The target was a nuclear transport factor 2 family protein from Hymenobacter, possibly a single domain of it.

Target sequence: MRYSLLAGLGFALLSACTQTKKEDTAAAVDVHALNQQFIGAWNSRNTTQLDTLLADDVQYLQGESHFSGKSEVSDKWIRETVGTINDLKLSPVSSGNDAATAYEAGTFEVEVVPEDRTQPRGIGEGNFILLWKKNAKNAWKLSYAQLEGLPVRVK

Starting nanobody, numbered sequentially like the target: QVKLEESGGGLVQAGGSLRLSCAASERPKFNQDIAWFRQAPGAEREFVAVISWIGGSTYYADSVKGRFTISRDNAKVTVYLQMNNLKREDTAVYFCAVWFTVFGRRVEGVLYYWGQGTQVTVSS

Backbone model:
Amino acid sequence: MRYSLLAGLGFALLSACTQTKKEDTAAAVDVHALNQQFIGAWNSRNTTQLDTLLADDVQYLQGESHFSGKSEVSDKWIRETVGTINDLKLSPVSSGNDAATAYEAGTFEVEVVPEDRTQPRGIGEGNFILLWKKNAKNAWKLSYAQLEGLPVRVK
Amino acid sequence: QVKLEESGGGLVQAGGSLRLSCAASERPKFNQDIAWFRQAPGAEREFVAVISWIGGSTYYADSVKGRFTISRDNAKVTVYLQMNNLKREDTAVYFCAVWFTVFGRRVEGVLYYWGQGTQVTVSS
């Protein structure tokens, strides 16, 4: 008789199994929105926000240059570049994601702003890839970036 | 803003050698290359050589390939132009300049010039 009521405790163990199903319903990431967030911070020269979007182990490649880690990527790529361009725009060609990674790749366009303001402005174009990874705290961080320019035209 | 100062020009006999220096007031930014240009009397300024500050890649005008070598010293923040086997047609004022880049590509036709240049005169 009392073991029939303890069979109800076995259904509490079945409740533990239902907790795993909630993990399977996690929303897919919108990589386009991640990139819009990055581009928005870039175009506003918000280097503090850009730093928060970088993974600790982020990698950046451009031609012969390779910057590794958040400090180096922030100092040598972001801070040295954001003041030299305006209106960075991405035009996606390919994208994809799973639960832990997301990428977007395509072409970019920028306005080139010479340090000497008496010089004409230019148009920069090229190809990009941005790869995001979800960290242990379920935050999406930029894990890999590569932008490769084409010859710059003078406006 | 990077300030550049040229030095090392002078009078040299044909077949001789000369080394130019371009001292920068601060380390060039990631998207700034350092180039040498020259201008003969009555001519337009022409490209000679360029070095990427970070990667160290070099490119030369065809007229100076194999005779000139561009290099850098990061500790001194200085770019050099070693000119060997000099010819009379190398006579010019030599300027160093910042060549602006966007994601590794130089901005065509847009340059920064820093300083008054240094005269190189190749005799006979």
């Amino acid at each position: 008789m009392r073991y029939s009521l303890l069979a109800g405790l076995g259904f509490a163990l079945l409740s533990a199994c239902t907790q795993t199903k909630k993990e399977d319903t996690a929303a897919a990431v919108d990589v386009h929105a991640l990139n819009q967030q990055f581009i928005g911070a870039w175009n506003s020269r918000n280097t503090t926000q850009l730093d928060t979007l970088l993974a600790d182990d982020v990698q950046y490649l451009q031609g012969e240059s390779h910057f590794s880690g958040k400090s180096e990527v922030s100092d040598k790529w972001i801070r040295e570049t954001v003041g030299t361009i305006n209106d960075l725009k991405l035009s996606p060609v390919s994208s994809g994601n799973d639960a832990a990674t997301a990428y977007e790749a395509g072409t970019f366009e920028v306005e080139v702003v010479p340090e000497d303001r008496t010089q004409p402005r230019g148009i920069g174009e090229g190809n990009f890839i941005l790869l995001w990874k979800k960290n242990a705290k379920n935050a999406w961080k930029l894990s890999y970036a590569q932008l490769e320019g084409l010859p710059v035209r003078v406006k | 803003q990077v300030k550049l100062e040229e030095s090392g020009g002078g009078l040299v006999q044909a077949g001789g050698s000369l080394r130019l220096s371009c001292a920068a007031s601060e380390r060039p930014k990631f998207n700034q290359d350092i180039a040498w240009f020259r201008q003969a009397p009555g001519a337009e300024r022409e490209f000679v050589a360029v070095i990427s500050w970070i990667g160290g890649s070099t490119y030369y005008a065809d007229s100076v390939k194999g005779r000139f070598t561009i290099s850098r010293d990061n500790a001194k923040v200085t770019v050099y132009l070693q000119m060997n086997n000099l010819k009379r047609e190398d006579t010019a004022v030599y300027f160093c300049a910042v060549w602006f880049t966007v994601f590794g590509r130089r901005v065509e036709g847009v340059l920064y010039y820093w300083g008054q240049g240094t005269q190189v005169t190749v005799s006979s």

All structures and binding effects described here were predicted by computation, and none was measured.

Following p.Val107Glu, in the binder's CDR3, the complex was predicted to be less stable than with the starting design, which remained the running best. The replacement put a negative charge in place of a small hydrophobic group. Neither sequence could be placed reliably on the target, so no contact could account for the difference.

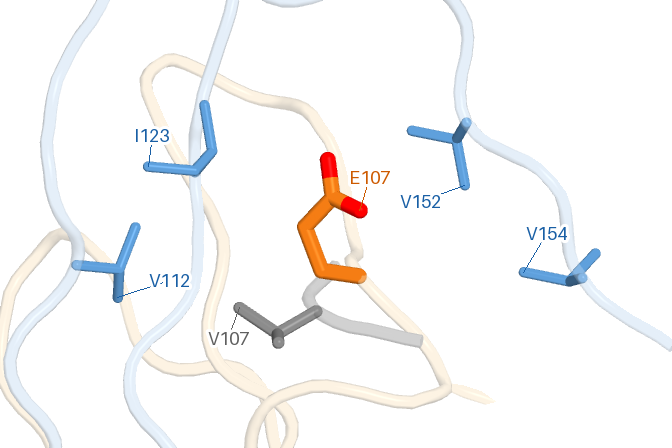
The replacement p.Val107Glu near target Val112, Ile123, Val152 and Val154, with the old side chain in gray, the new one in orange and target residues in blue. In every panel, a dashed line is a polar contact in that particular model; the description keeps to bonds found in a majority of the models.

What p.Gly104Leu did, in the prediction, was reduce binding. Leucine adds bulk and restricts the backbone turns that glycine allows, which may have mattered in CDR3, but the binding mode remained uncertain.

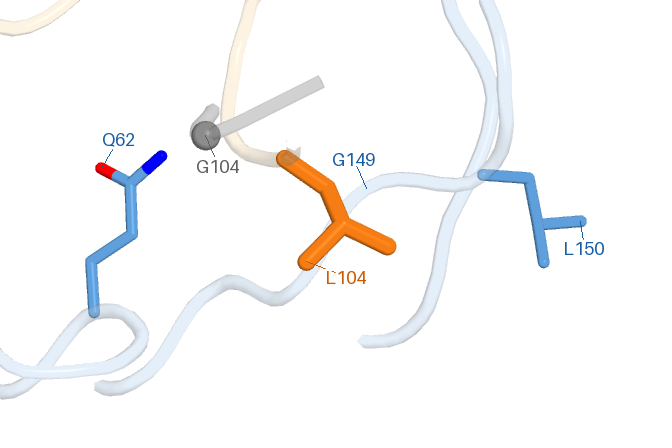
The replacement p.Gly104Leu beside target Gln62, Gly149 and Leu150.

At the preceding CDR3 position, p.Phe103Met weakened predicted binding to the target. A flat, rigid ring gave way to a flexible hydrophobic chain, with no trustworthy contacts to compare on either side.

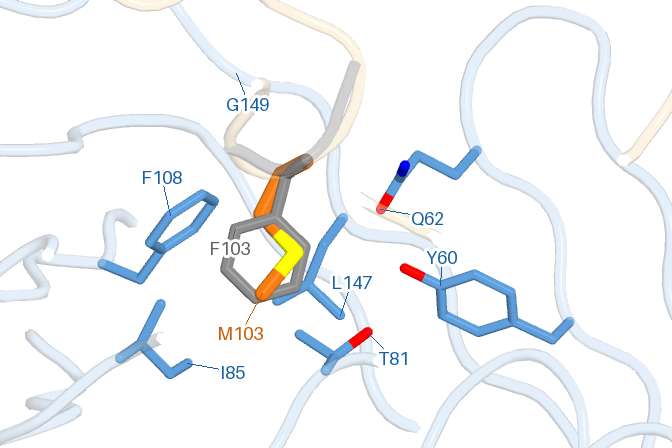
The replacement p.Phe103Met with target Tyr60, Thr81, Ile85, Phe108 and Leu147.

With p.Phe103Leu, the modelled complex was less stable than the running best. Its geometry was again unresolved, but the results for leucine and methionine together suggested that hydrophobicity alone did not substitute for the ring.

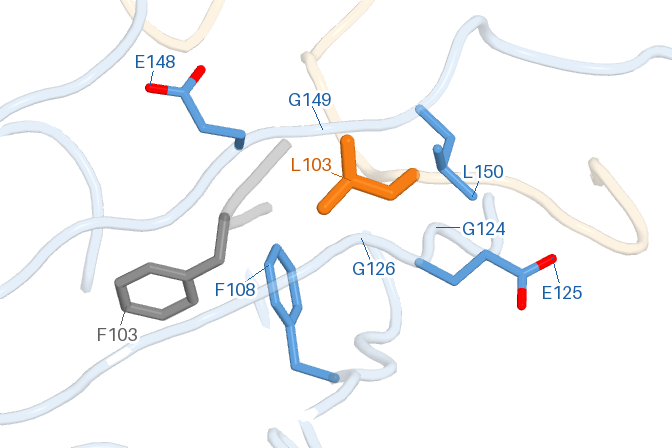
The replacement p.Phe103Leu near target Phe108, Glu148, Gly149 and Leu150, with the old binder laid onto the new pose.

The effect of p.Tyr112Leu, further along CDR3, was to reduce computed binding. It removed both an aromatic ring and a hydroxyl group, and without a dependable pose their roles could not be separated.

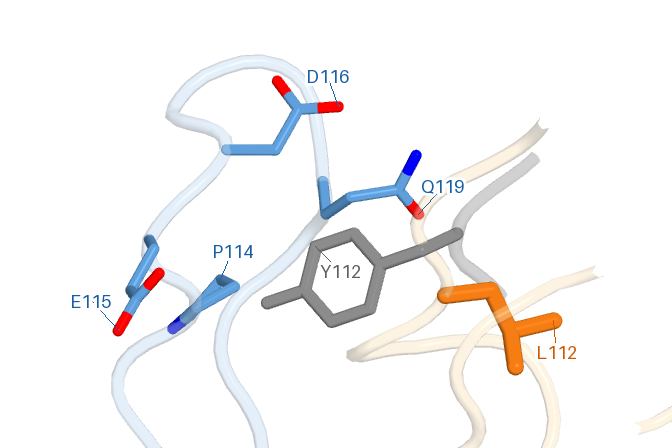
The replacement p.Tyr112Leu beside target Pro114, Glu115, Asp116 and Gln119.

Combining p.Gly56Ala in CDR2 with p.Tyr112Leu weakened predicted binding. The added methyl group did not rescue the leucine variant or settle its position on the target, and alanine's own effect remained unknown.

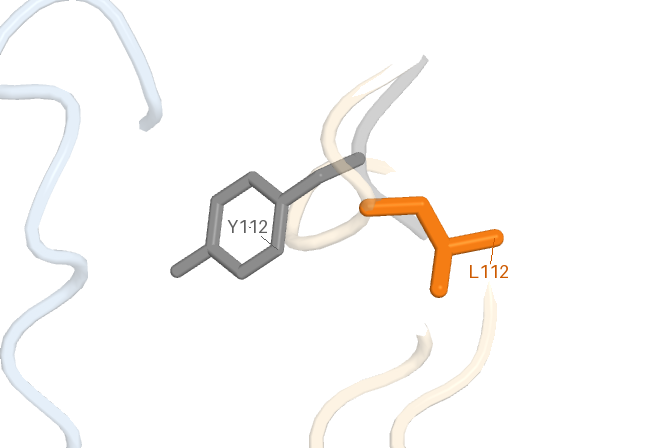
The replacement p.Tyr112Leu, with the old binder laid onto the new pose and no target residue close enough to draw.

Following p.Phe103Thr, the complex was expected to be less stable. No convincing interface emerged, but a small polar residue had now joined the aliphatic ones in falling short of phenylalanine.

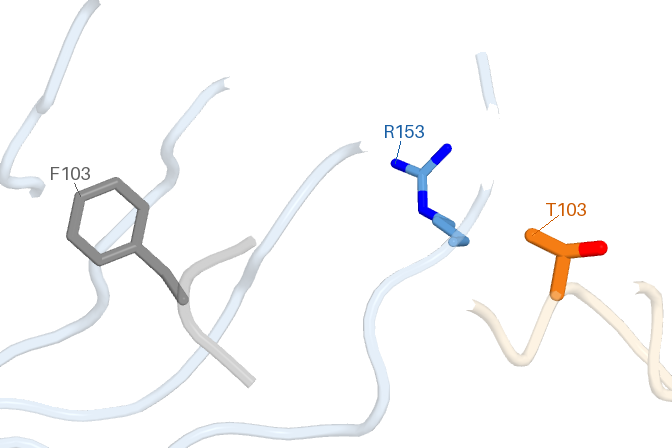
The replacement p.Phe103Thr near target Arg153, with the old binder laid onto the new pose.

What p.Gln32Ser in CDR1 and p.Phe103Leu did together was reduce modelled binding. Shortening the polar side chain did not make up for a leucine that had already been unfavorable alone, and the binder's placement stayed in doubt.

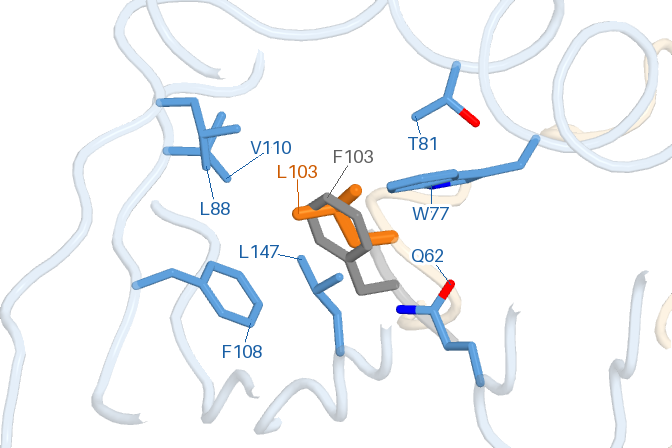
The replacement p.Phe103Leu with target Trp77, Thr81, Phe108, Val110 and Leu147.

The CDR3 pair p.Val102Gly and p.Tyr112Phe weakened computed binding to the target. One removed a hydrophobic side chain and loosened the backbone, while the other removed a hydroxyl. Neither could be singled out, and there were no reliable contacts to consult.

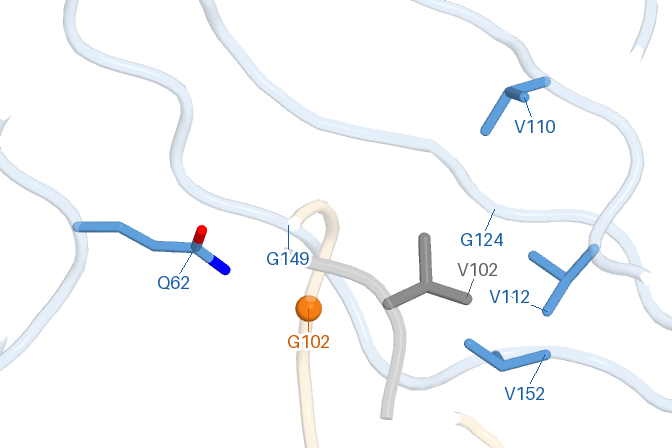
The replacement p.Val102Gly near target Val110, Val112, Gly149 and Val152.

Following p.Arg27Leu in CDR1 and p.Ser57Glu in CDR2, the predicted complex was less stable. Both made the binder more negative, which might have been unwelcome near acidic target residues, though no credible pose supported that inference. The starting design was still the running best.

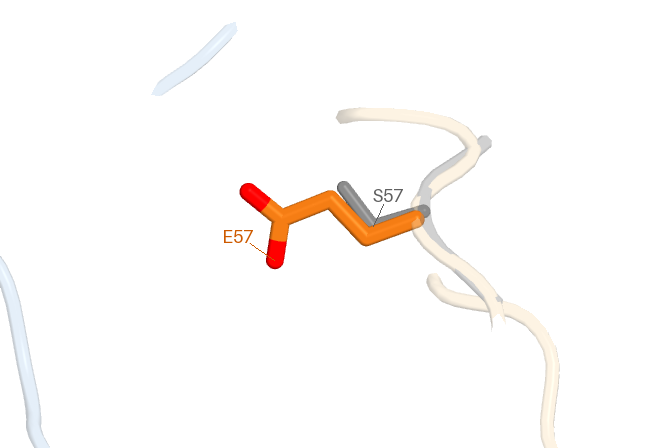
The replacement p.Ser57Glu, with the old binder laid onto the new pose and no target residue close enough to draw.

What p.Ile54Thr in CDR2 and p.Arg105Gln in CDR3 did was greatly boost predicted binding, and this variant became the running best. For the first time, the binder took up a well-defined position. Its Thr54 formed a hydrogen bond to Ser65 on a target strand, something isoleucine's side chain could not do. Its Gln105 made a hydrogen bond to the backbone of target Gly149 and lay against Gly149, Leu150 and Pro151, where a strand runs into a loop. A neutral amide plausibly suited this uncharged stretch better than a long, charged arginine. Because the replacements came together, neither could claim the gain alone.

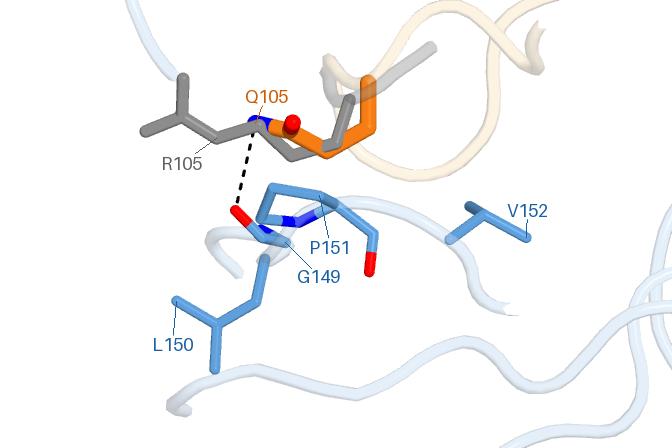
The replacement p.Arg105Gln beside target Gly149, Leu150, Pro151 and Val152.

Made on this new background, p.Lys29Arg in CDR1 and p.Phe100Tyr in CDR3 greatly weakened predicted binding. Binder Arg29 kept lysine's packing against target Glu80 and added a salt bridge to Glu115. Binder Phe100 had rested on a largely nonpolar patch formed by target Thr84, Val112, Val113 and Pro114, but tyrosine left it to pack against Glu115 and form a hydrogen bond there.

Elsewhere, the backbone of binder Leu111 gained a hydrogen bond to target Gln119. However, binder Phe30 lost contact with target Trp77, binder Phe103 lost target Val110, and binder Tyr113 lost its hydrogen bond to Glu115. The new polar contacts apparently did not repay the lost packing, although the cost could not be divided between the replacements.

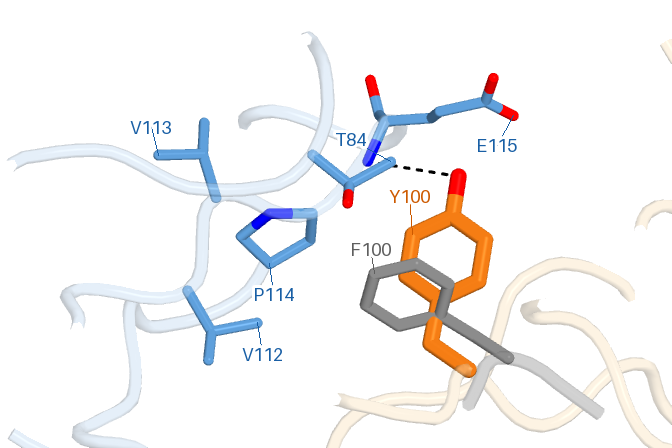
The replacement p.Phe100Tyr with target Thr84, Val112, Val113, Pro114 and Glu115.

Following p.Asn31Lys in CDR1 and p.Phe100Ser, the modelled complex was far less stable than the running best, and its pose was no longer reliable. Binder Asn31 had made a hydrogen bond to the backbone of target Glu80 and packed against Thr84, both helical residues. Lysine may have been too long for that role, and serine too small and polar to cover the patch under Phe100. Either or both could have caused the decline.

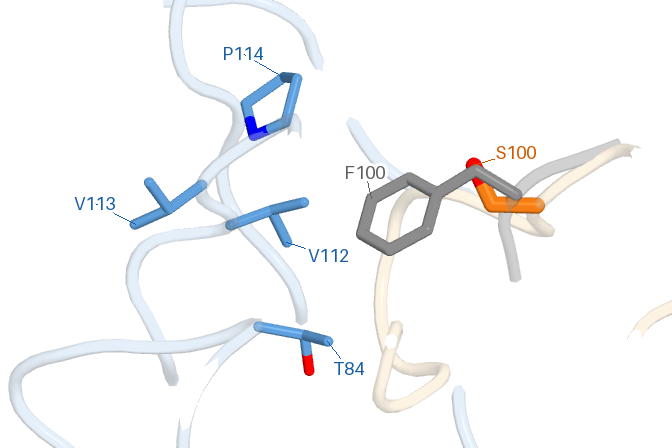
The replacement p.Phe100Ser near target Thr84, Val112, Val113 and Pro114, with the variant laid onto the earlier design's pose.

What p.Phe30Ile did, in CDR1, was leave predicted binding about as it was, and the running best kept its phenylalanine. That ring had touched target Gln62, Ser65, Phe67, Trp77 and Glu80. Isoleucine retained the packing on Gln62 and Phe67, along with the hydrogen bond from its own backbone to Glu80, while binder Ser57 lost a backbone hydrogen bond to target Glu64. The surviving contacts seemed sufficient, suggesting that this position tolerated a smaller hydrophobic residue.

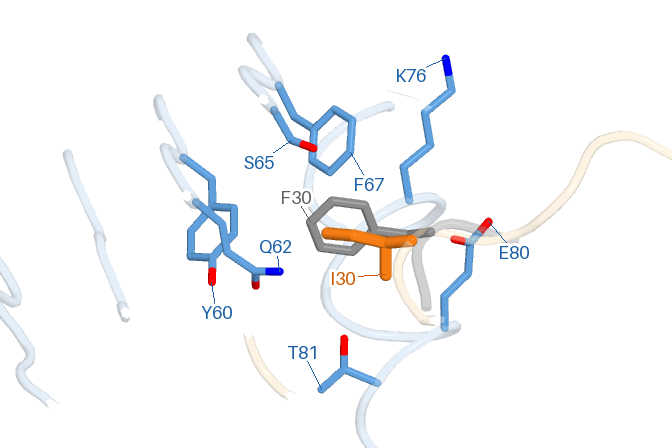
The replacement p.Phe30Ile with target Gln62, Ser65, Phe67 and Glu80.

In CDR3, p.Tyr113Trp greatly weakened computed binding to the target. Tyrosine had formed a hydrogen bond to Glu115 in a target loop, whereas tryptophan only grazed that residue. The larger ring system lacks a hydroxyl and probably could not bring its own donor into position. Binder Leu111 gained a backbone hydrogen bond to target Gln119, and binder Ser57 lost its backbone bond to Glu64. Since that last loss had been tolerated in the previous variant, the broken link to Glu115 was the likelier cause.

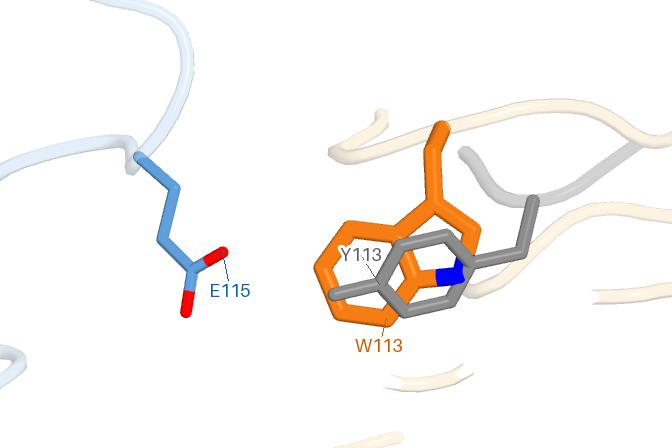
The replacement p.Tyr113Trp beside target Glu115.

Following p.Gly56Arg in CDR2, the complex was predicted to be more stable, and this variant became the running best. Glycine had made only glancing contact with Glu64 in a target loop. Arginine packed against that residue and formed a hydrogen bond to its backbone, so its reach and hydrogen-bonding capacity probably explained the gain. The positive charge may also have suited the acidic surroundings, although no salt bridge was seen.

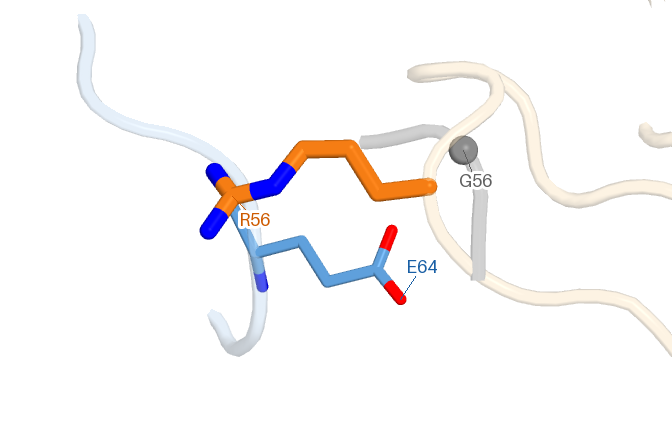
The replacement p.Gly56Arg beside target Glu64.

What p.Phe100Trp did was reduce predicted binding relative to the Arg56 design. Tryptophan covered the same target residues as phenylalanine, namely Thr84, Val112, Val113 and Pro114. Binder Tyr112 even gained hydrogen bonds to the backbone of target Glu115 and Asp116, and packed against Asp116. CDR1, however, lost the salt bridge from Arg27 to target Glu80, the backbone hydrogen bond from Phe30 to Glu80, and the packing of Asn31 on target Thr84. The larger ring appeared to fit at the expense of CDR1's hold on the helical surface.

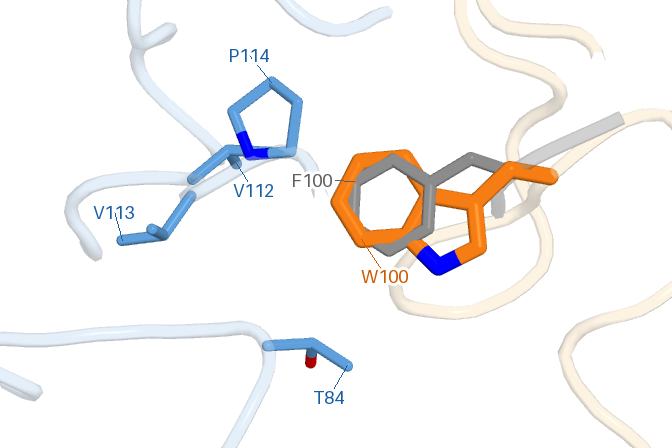
The replacement p.Phe100Trp with target Thr84, Val112, Val113 and Pro114.

The best design overall carried p.Ile54Thr, p.Gly56Arg and p.Arg105Gln. It was predicted to bind far better than the starting nanobody, through a confidently modelled interface.

Final sequence: QVKLEESGGGLVQAGGSLRLSCAASERPKFNQDIAWFRQAPGAEREFVAVISWTGRSTYYADSVKGRFTISRDNAKVTVYLQMNNLKREDTAVYFCAVWFTVFGQRVEGVLYYWGQGTQVTVSS

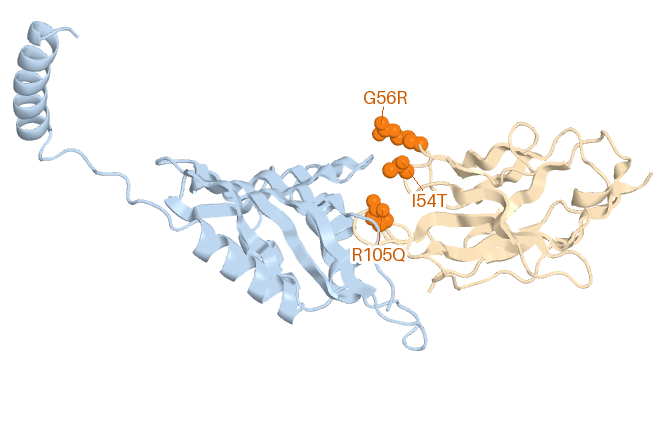
The whole final complex, with the target in pale blue, the binder in pale orange and the side chains that differ from the start as orange spheres.

For this target, the predictions favored hydrophobic contacts in CDR3 supported by well-placed polar groups. Phenylalanine was preferred at binder position 100, over target Thr84 and the Val112 to Pro114 stretch, and at position 103, where it packed against target Thr81, Ile85, Phe108, Val110 and Leu147 and paired backbone to backbone with Gly149. Nearby, the neutral amide of binder Gln105 met the Gly149 backbone, and binder Val102 and Val107 covered target Val112 and Val152, respectively. Target Glu115 was best served by the hydroxyl of binder Tyr113, with binder Tyr112 packed alongside.

In CDR2, the models favored hydrogen-bond donors around target Glu64. Binder Ser52, Thr54, Arg56 and Ser57 all engaged it in the final complex, Thr54 having switched from Ser65, while binder Trp53 lay against target Phe67. In CDR1, binder Arg27, Lys29, Phe30 and Asn31 gathered around target Glu80, and position 30 accepted either phenylalanine or isoleucine against Gln62 and Phe67.

The predictions argued against tryptophan at binder positions 100 and 113 and, from paired replacements only, against tyrosine or serine at 100. Less firmly, because the poses were uncertain, they disfavored methionine, leucine or threonine at 103, leucine at 104 or 112, and glutamate at 107. New polar contacts were favored when they added to the existing interface, but not when they came at the cost of its packing or its hold on target Glu80 and Glu115.